User: What is the target?

Reply: It is bS6, a protein of the small subunit of the bacterial ribosome.

User: The binder is a nanobody, numbered straight along its chain, and these are the sequences.

Target: MKSIEKNYEIMVILEKENALAKNGAFFDNFNKLLNSADGKALKESFWGERKFSYPIRKLEKGVYTVIEFECPPAKIKAIEGKLKLEKGVVRYMISQRSKGKSQK

Starting nanobody: QVQLQESGGGLVQAGGSLRLSCAASGNISGINTLGWYRQAPGKEREFVAAISTDGYTLYADSVKGRFTISRDNAKNTVYLQMNSLKPEDTAVYYCASLLFNYWGQGTQVTVSS

Where on the target does it sit?

Reply: On a surface formed by helices, which supply the target's Lys16, Leu20 and Phe27, and by strands, which supply Ala41, Lys43, Glu44, Phe46 and Ile67. All the structures and binding effects discussed here come from computation, and none has been measured in a laboratory. Each mutant is compared with the parent sequence, meaning the best design up to that point.

User: The binder's Thr33, in CDR1, hydrogen-bonds to the target's Glu44 through both backbone and side chain, and to the backbone of Phe46, against which it also rests. Is Thr33 to Tyr good or bad for binding?

Reply: Bad, by prediction. Tyrosine keeps the backbone bond to Glu44 and the contact with Phe46, but the side-chain hydrogen bonds disappear. Its hydroxyl probably lies too far out to replace threonine's.

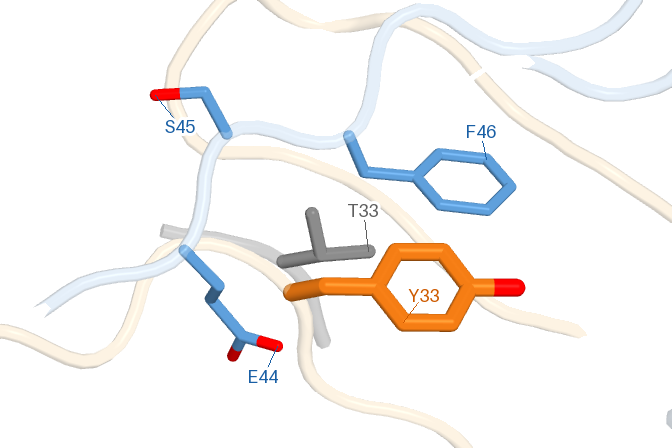
Thr33 to Tyr near the target's Glu44, Ser45 and Phe46, with the old side chain gray, the new one orange and target residues blue. The close-ups each come from a single predicted structure, whose polar contacts are dashed; the text goes by what most predictions agree on, which may be fewer bonds.

User: The binder's Ser52, in CDR2, lies against the target's Phe46. Does Ser52 to Asp give stronger binding than the parent sequence?

Reply: No, predicted binding weakens. Aspartate only grazes Phe46, and a negative charge is likely a poor neighbor for that nonpolar ring.

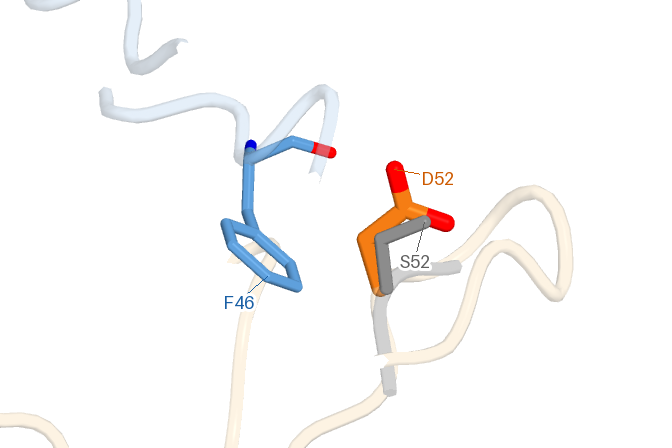
Ser52 to Asp beside the target's Phe46.

User: In CDR3, the binder's Leu99 nestles among the target's Phe27, Ala41, Glu44 and Ile67. What consequence does Leu99 to Trp have?

Reply: Modelled binding becomes weaker. Tryptophan reaches the target's Phe26 and Phe30 and keeps the other contacts except Ala41. The patch is largely hydrophobic, but a broad, rigid ring may fit it less well than leucine's compact branch.

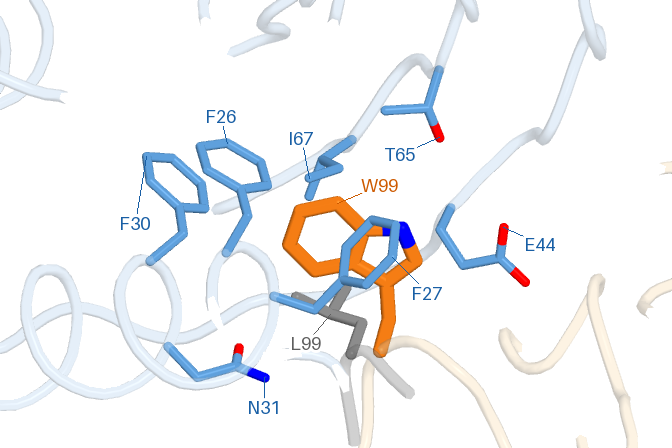
Leu99 to Trp among the target's Phe26, Phe27, Phe30, Glu44 and Ile67.

User: Next door, the binder's Leu98 leans on the target's Phe27. Does Leu98 to Gly strengthen the hold?

Reply: No, binding is expected to get weaker. Glycine only skims the target's Phe27 and Asp28. Some hydrogen bonds come and go elsewhere, but the simplest reading is that the hydrophobic cover over Phe27 is missed.

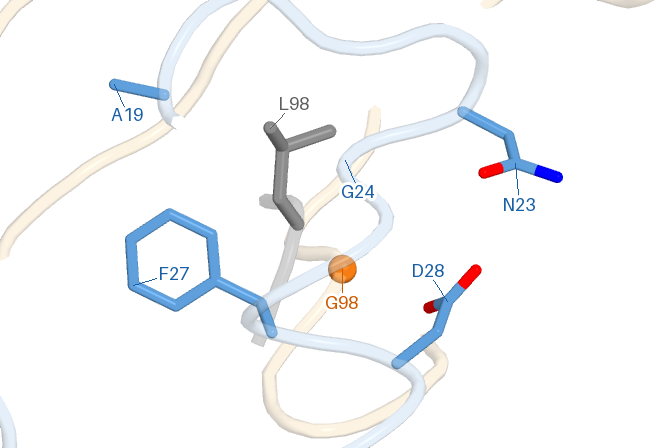
Leu98 to Gly near the target's Gly24, Phe27 and Asp28.

User: The binder's Asn32, in CDR1, contacts the target's Glu44, bonds to it through the backbone, and also hydrogen-bonds to Ser45. Does Asn32 to Ser reduce the hold?

Reply: No, the predicted hold is about the same, and the parent sequence stays. Serine gives up the Ser45 bond while preserving the interactions with Glu44. That suggests the Ser45 bond is dispensable.

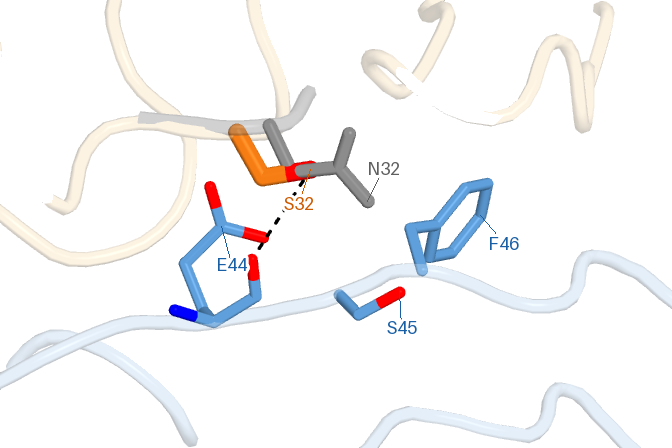
Asn32 to Ser alongside the target's Glu44, Ser45 and Phe46.

User: The binder's Leu58, in CDR2, touches the target's Leu20, Phe46, Glu49 and Val63. Does Leu58 to Tyr weaken or strengthen binding?

Reply: It weakens it in the model. Tyrosine trades Glu49 for the target's Lys16, while the backbone bonds from the binder's Gly30 to Glu44 and Tyr59 to Lys16 are lost. The larger ring may nudge the surrounding binder out of position.

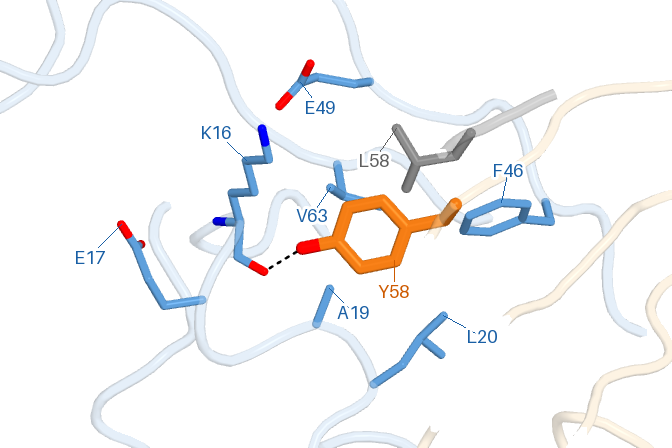
Leu58 to Tyr with the target's Lys16, Leu20, Phe46, Glu49 and Val63.

User: The binder's Ser29, in CDR1, has no lasting contact with the target. Is Ser29 to Gly good or bad?

Reply: Neither, as computed, so it is not kept. Glycine also stays clear of the target, so there is presumably little to gain or lose.

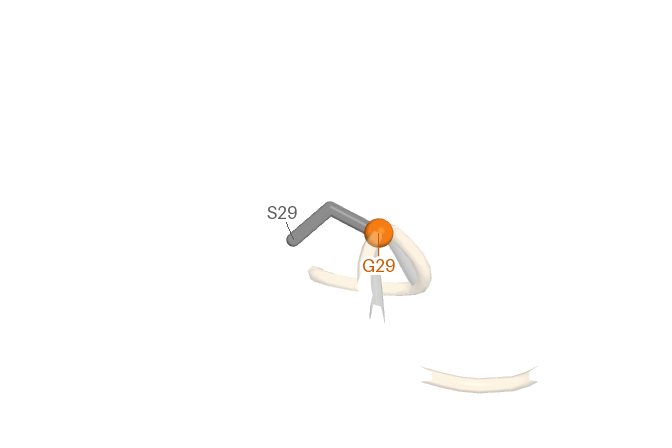
Ser29 to Gly, with no target residue near enough to draw.

User: The binder's Phe100, in CDR3, rests on the target's Ala41 and Lys43. Does Phe100 to Leu bring stronger binding?

Reply: No, binding is predicted to weaken. Leucine just brushes Ala41 and loses Lys43. A flat ring can cover an alanine and the carbon chain of a lysine together, and leucine seems too short for that.

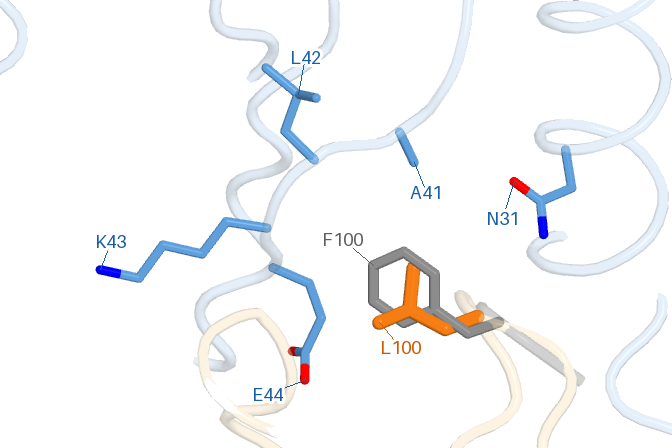
Phe100 to Leu near the target's Ala41, Leu42 and Lys43.

User: The binder's Ile31, in CDR1, makes only glancing contact with the target's Glu44. What does Ile31 to Gln do to binding?

Reply: Computed binding becomes weaker. Glutamine is similarly marginal, brushing the target's Lys43 and Glu44, so the contacts don't explain the loss. Isoleucine may help hold the loop in shape.

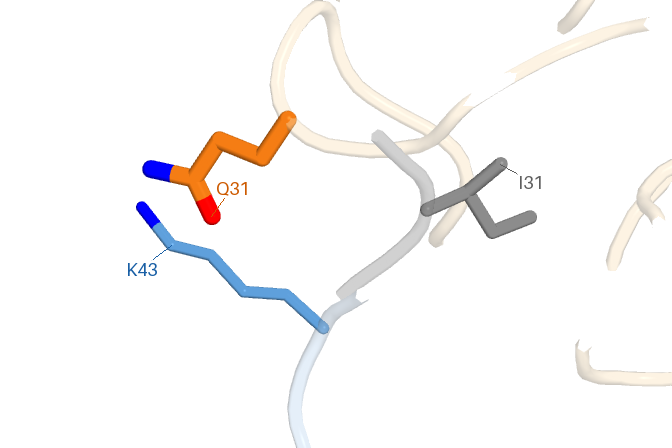
Ile31 to Gln near the target's Lys43, with the old binder overlaid on the new pose.

User: Back to the binder's Thr33, with its hydrogen bonds to the target's Glu44 and Phe46. Does Thr33 to Asp strengthen the hold?

Reply: No, the modelled hold gets weaker. Aspartate still bonds to the Phe46 backbone and touches Ser45 and Phe46, but it sets a negative charge beside Glu44. Both it and the binder's Asn32 lose their bonds to that glutamate, probably through repulsion.

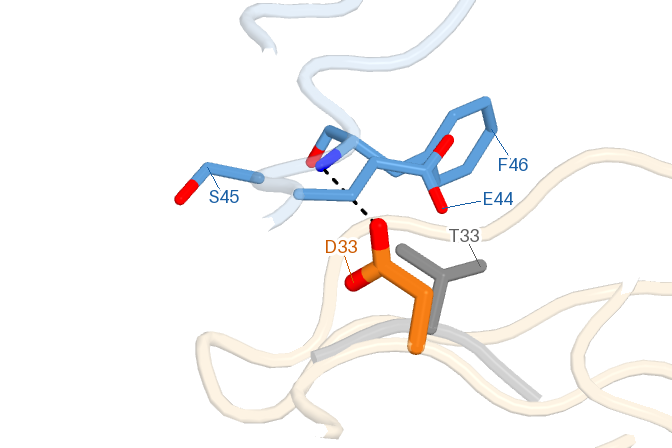
Thr33 to Asp next to the target's Glu44, Ser45 and Phe46.

User: The binder's Ala50, in CDR2, scarcely reaches the target's Phe46. Does Ala50 to Phe reduce the hold?

Reply: No, the predicted hold becomes firmer, and this mutant becomes the parent sequence. The new ring has no consistent target contact itself, but the binder's Leu98 now reaches the target's Glu44 and Phe46. The benefit may be indirect, with phenylalanine filling space on the binder's face and supporting CDR3.

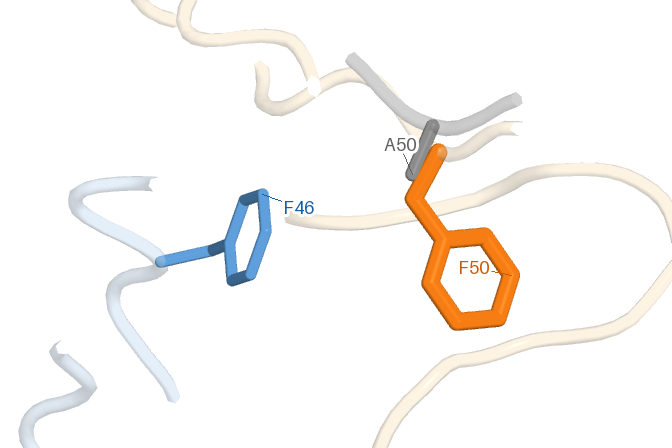
Ala50 to Phe near the target's Phe46.

User: With Phe50 in place, the binder's Ser52 still lies against the target's Phe46. Does Ser52 to Tyr weaken or strengthen binding?

Reply: It weakens predicted binding greatly. Tyrosine touches Phe46, but the nanobody shifts, and its Thr33 and Leu58 lose that ring while Phe50 moves toward the target's Gly24 and Phe27. Taken with the aspartate result, this suggests a tight spot that suits a small, uncharged residue.

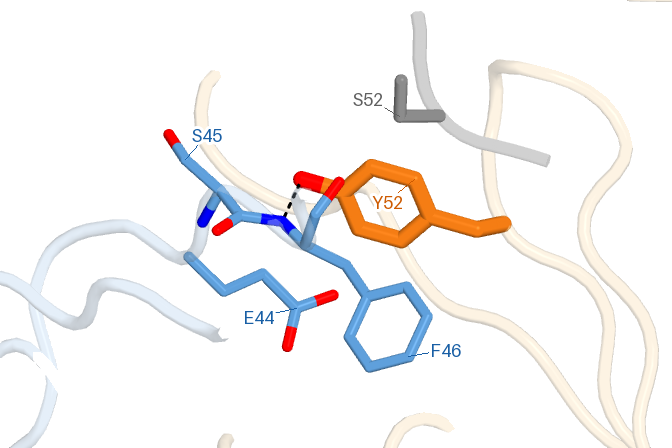
Ser52 to Tyr by the target's Glu44, Ser45 and Phe46.

User: In this parent sequence, the binder's Thr33 hydrogen-bonds to the target's Glu44 by backbone and side chain, and touches Phe46. Is Thr33 to Pro good or bad?

Reply: Very bad, according to the prediction. Proline touches both residues, but it has neither a backbone NH nor a hydroxyl to donate a hydrogen bond. The pose moves, and the binder's Asn32 also lets go of Glu44. Every replacement tried here sacrifices threonine's side-chain bond to Glu44, which likely matters.

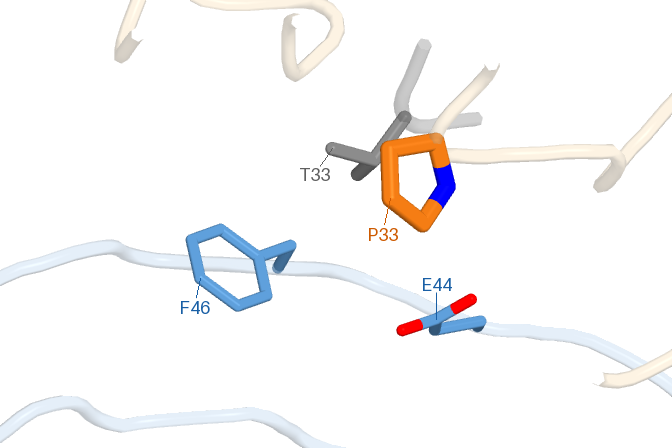
Thr33 to Pro against the target's Glu44 and Phe46.

User: The binder's Asn101, in CDR3, lightly brushes the target's Asp28. Does Asn101 to Gly give stronger binding than the parent sequence?

Reply: Yes, stronger binding is predicted, and Gly101 joins Phe50 in the parent sequence. Glycine only grazes the target's Asn31, but the nanobody resettles. Its Thr33 now presses on Glu44, Phe50 on Phe46 and Leu98 on Asp28. Some contacts go, including a salt bridge from the binder's Asp61 to the target's Lys16. Removing the side chain may give CDR3 the room or flexibility to seat better.

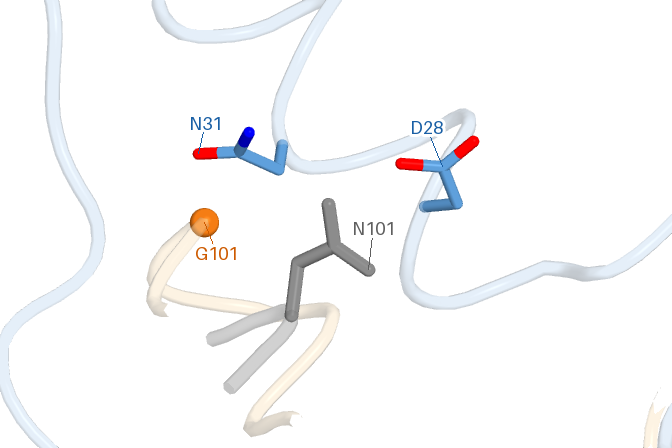
Asn101 to Gly near the target's Asp28 and Asn31.

User: The binder's Leu99 still sits among the target's Phe27, Ala41, Glu44 and Ile67. What is the consequence of Leu99 to Tyr?

Reply: Modelled binding becomes much weaker. Tyrosine keeps those partners, adds the target's Phe30 and hydrogen-bonds to Asn31. However, the binder's Thr33 no longer presses on Glu44, nor Leu98 on Asp28. As with tryptophan, the ring seems too bulky, and it may prop the surfaces apart.

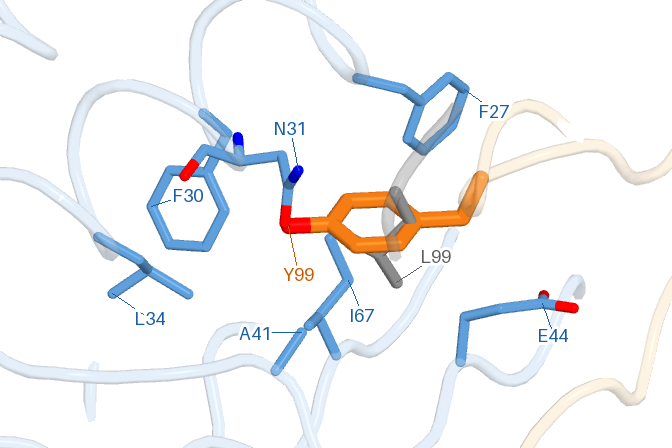
Leu99 to Tyr among the target's Phe27, Phe30, Asn31, Ala41, Glu44 and Ile67.

User: The binder's Gly101 is only just in reach of the target's Asn31. Does Gly101 to Arg strengthen the hold?

Reply: No, binding is expected to get far weaker. Arginine forms a salt bridge with the target's Asp28 and bonds to the backbone of Asn23, but the pose changes and the contacts gained with glycine are lost. Those new polar bonds apparently cannot pay for the poorer seating.

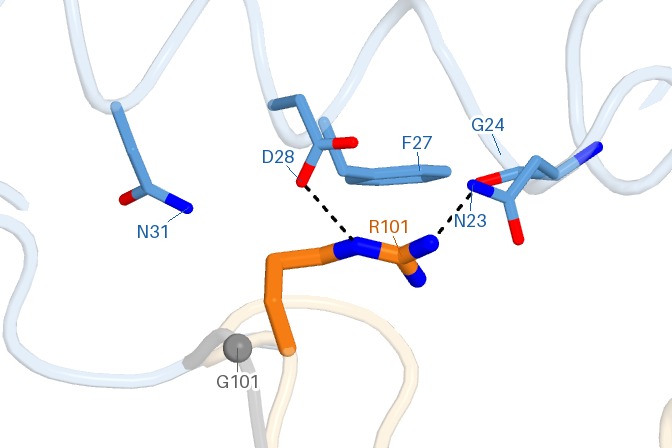
Gly101 to Arg near the target's Asn23, Phe27, Asp28 and Asn31, with the old binder overlaid on the new pose.

User: The binder's Phe100 now covers the target's Ala41, Leu42 and Lys43. Does Phe100 to Gln reduce the hold?

Reply: Yes, the predicted hold is sharply reduced. The mutant's placement on the target is too uncertain to describe its contacts. Since leucine also falls short, the broad nonpolar ring looks important here.

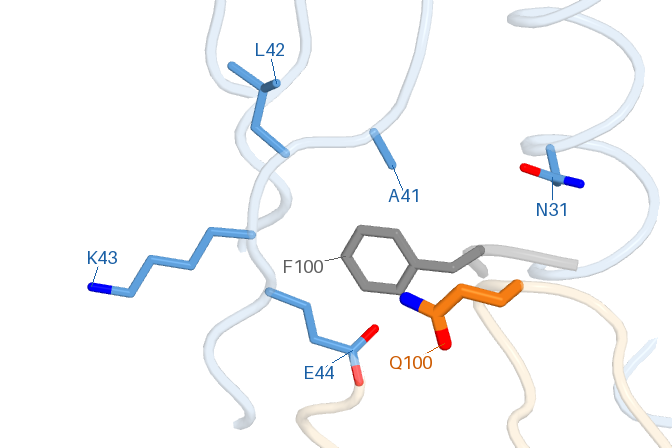
Phe100 to Gln with the target's Ala41, Leu42 and Lys43.

User: The binder's Tyr56, in CDR2, lies over the target's Phe46 and Gly48. Does Tyr56 to His weaken or strengthen binding?

Reply: It weakens computed binding by a large margin. Histidine keeps Phe46 but swaps Gly48 for Trp47, and the binder's Thr33 and Leu98 lose their close fit against Glu44 and Asp28. The smaller, more polar ring may brace this side of the interface less well.

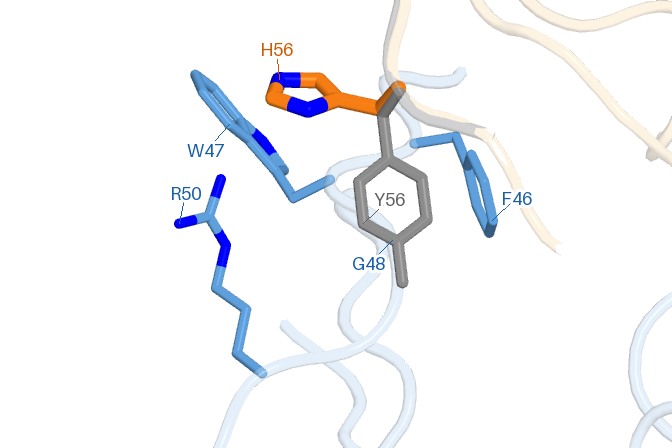
Tyr56 to His near the target's Phe46, Trp47 and Gly48, with the old binder overlaid on the new pose.

User: The binder's Asn32 now touches the target's Glu44 and Phe46, and retains its backbone bond to Glu44. In this parent sequence, is Asn32 to Ser good or bad?

Reply: Neither, in the prediction, so asparagine stays. Serine preserves the Glu44 interactions and hydrogen-bonds to the Phe46 backbone. Once more, the backbone at this position seems to count for more than the choice between these side chains.

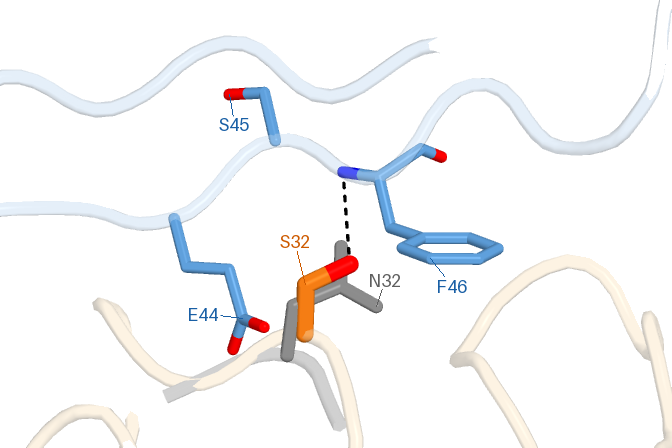
Asn32 to Ser beside the target's Glu44, Ser45 and Phe46.

User: Which design is best overall?

Reply: The one carrying Ala50 to Phe and Asn101 to Gly. It is predicted to bind far better than the starting nanobody, and its modelled interface is a confident one.

Final nanobody: QVQLQESGGGLVQAGGSLRLSCAASGNISGINTLGWYRQAPGKEREFVAFISTDGYTLYADSVKGRFTISRDNAKNTVYLQMNSLKPEDTAVYYCASLLFGYWGQGTQVTVSS

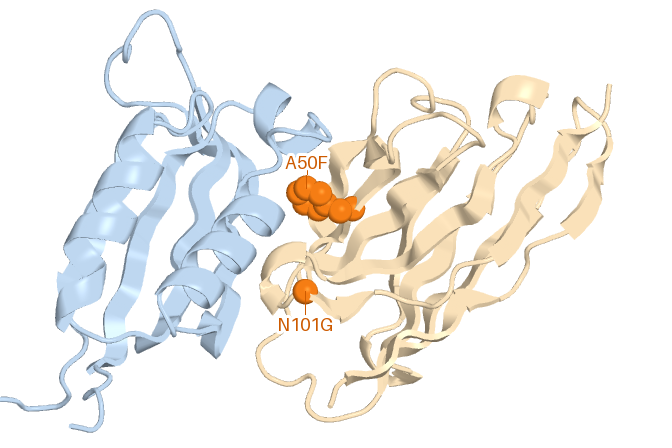
The whole final complex, with the target pale blue, the binder pale orange and the side chains that differ from the start shown as orange spheres.

User: What does this target want from a binder?

Reply: The predictions favor a CDR1 that hydrogen-bonds to the target's Glu44 through the backbone at binder positions 30, 32 and 33, with threonine at 33 adding its hydroxyl. Position 32 accepts asparagine or serine, and 29 serine or glycine, while 31 does better with isoleucine than glutamine.

Around the target's Phe46, they favor phenylalanine at binder position 50, a small neutral serine at 52 and tyrosine at 56, with leucine at 58 against the target's Lys16 and Leu20. In CDR3, they favor leucines at 98 and 99 for the hydrophobic patch around the target's Phe27, phenylalanine at 100 across Ala41 to Lys43, and glycine at 101.

The predictions count against negative charge beside the target's Glu44 or Phe46, and against proline or tyrosine at binder position 33. They also disfavor bulky rings at 52, 58 and 99, smaller side chains at 56, 98 and 100, and arginine at 101. An added hydrogen bond or salt bridge appears to be a poor trade here when it disturbs the fit of the surrounding residues.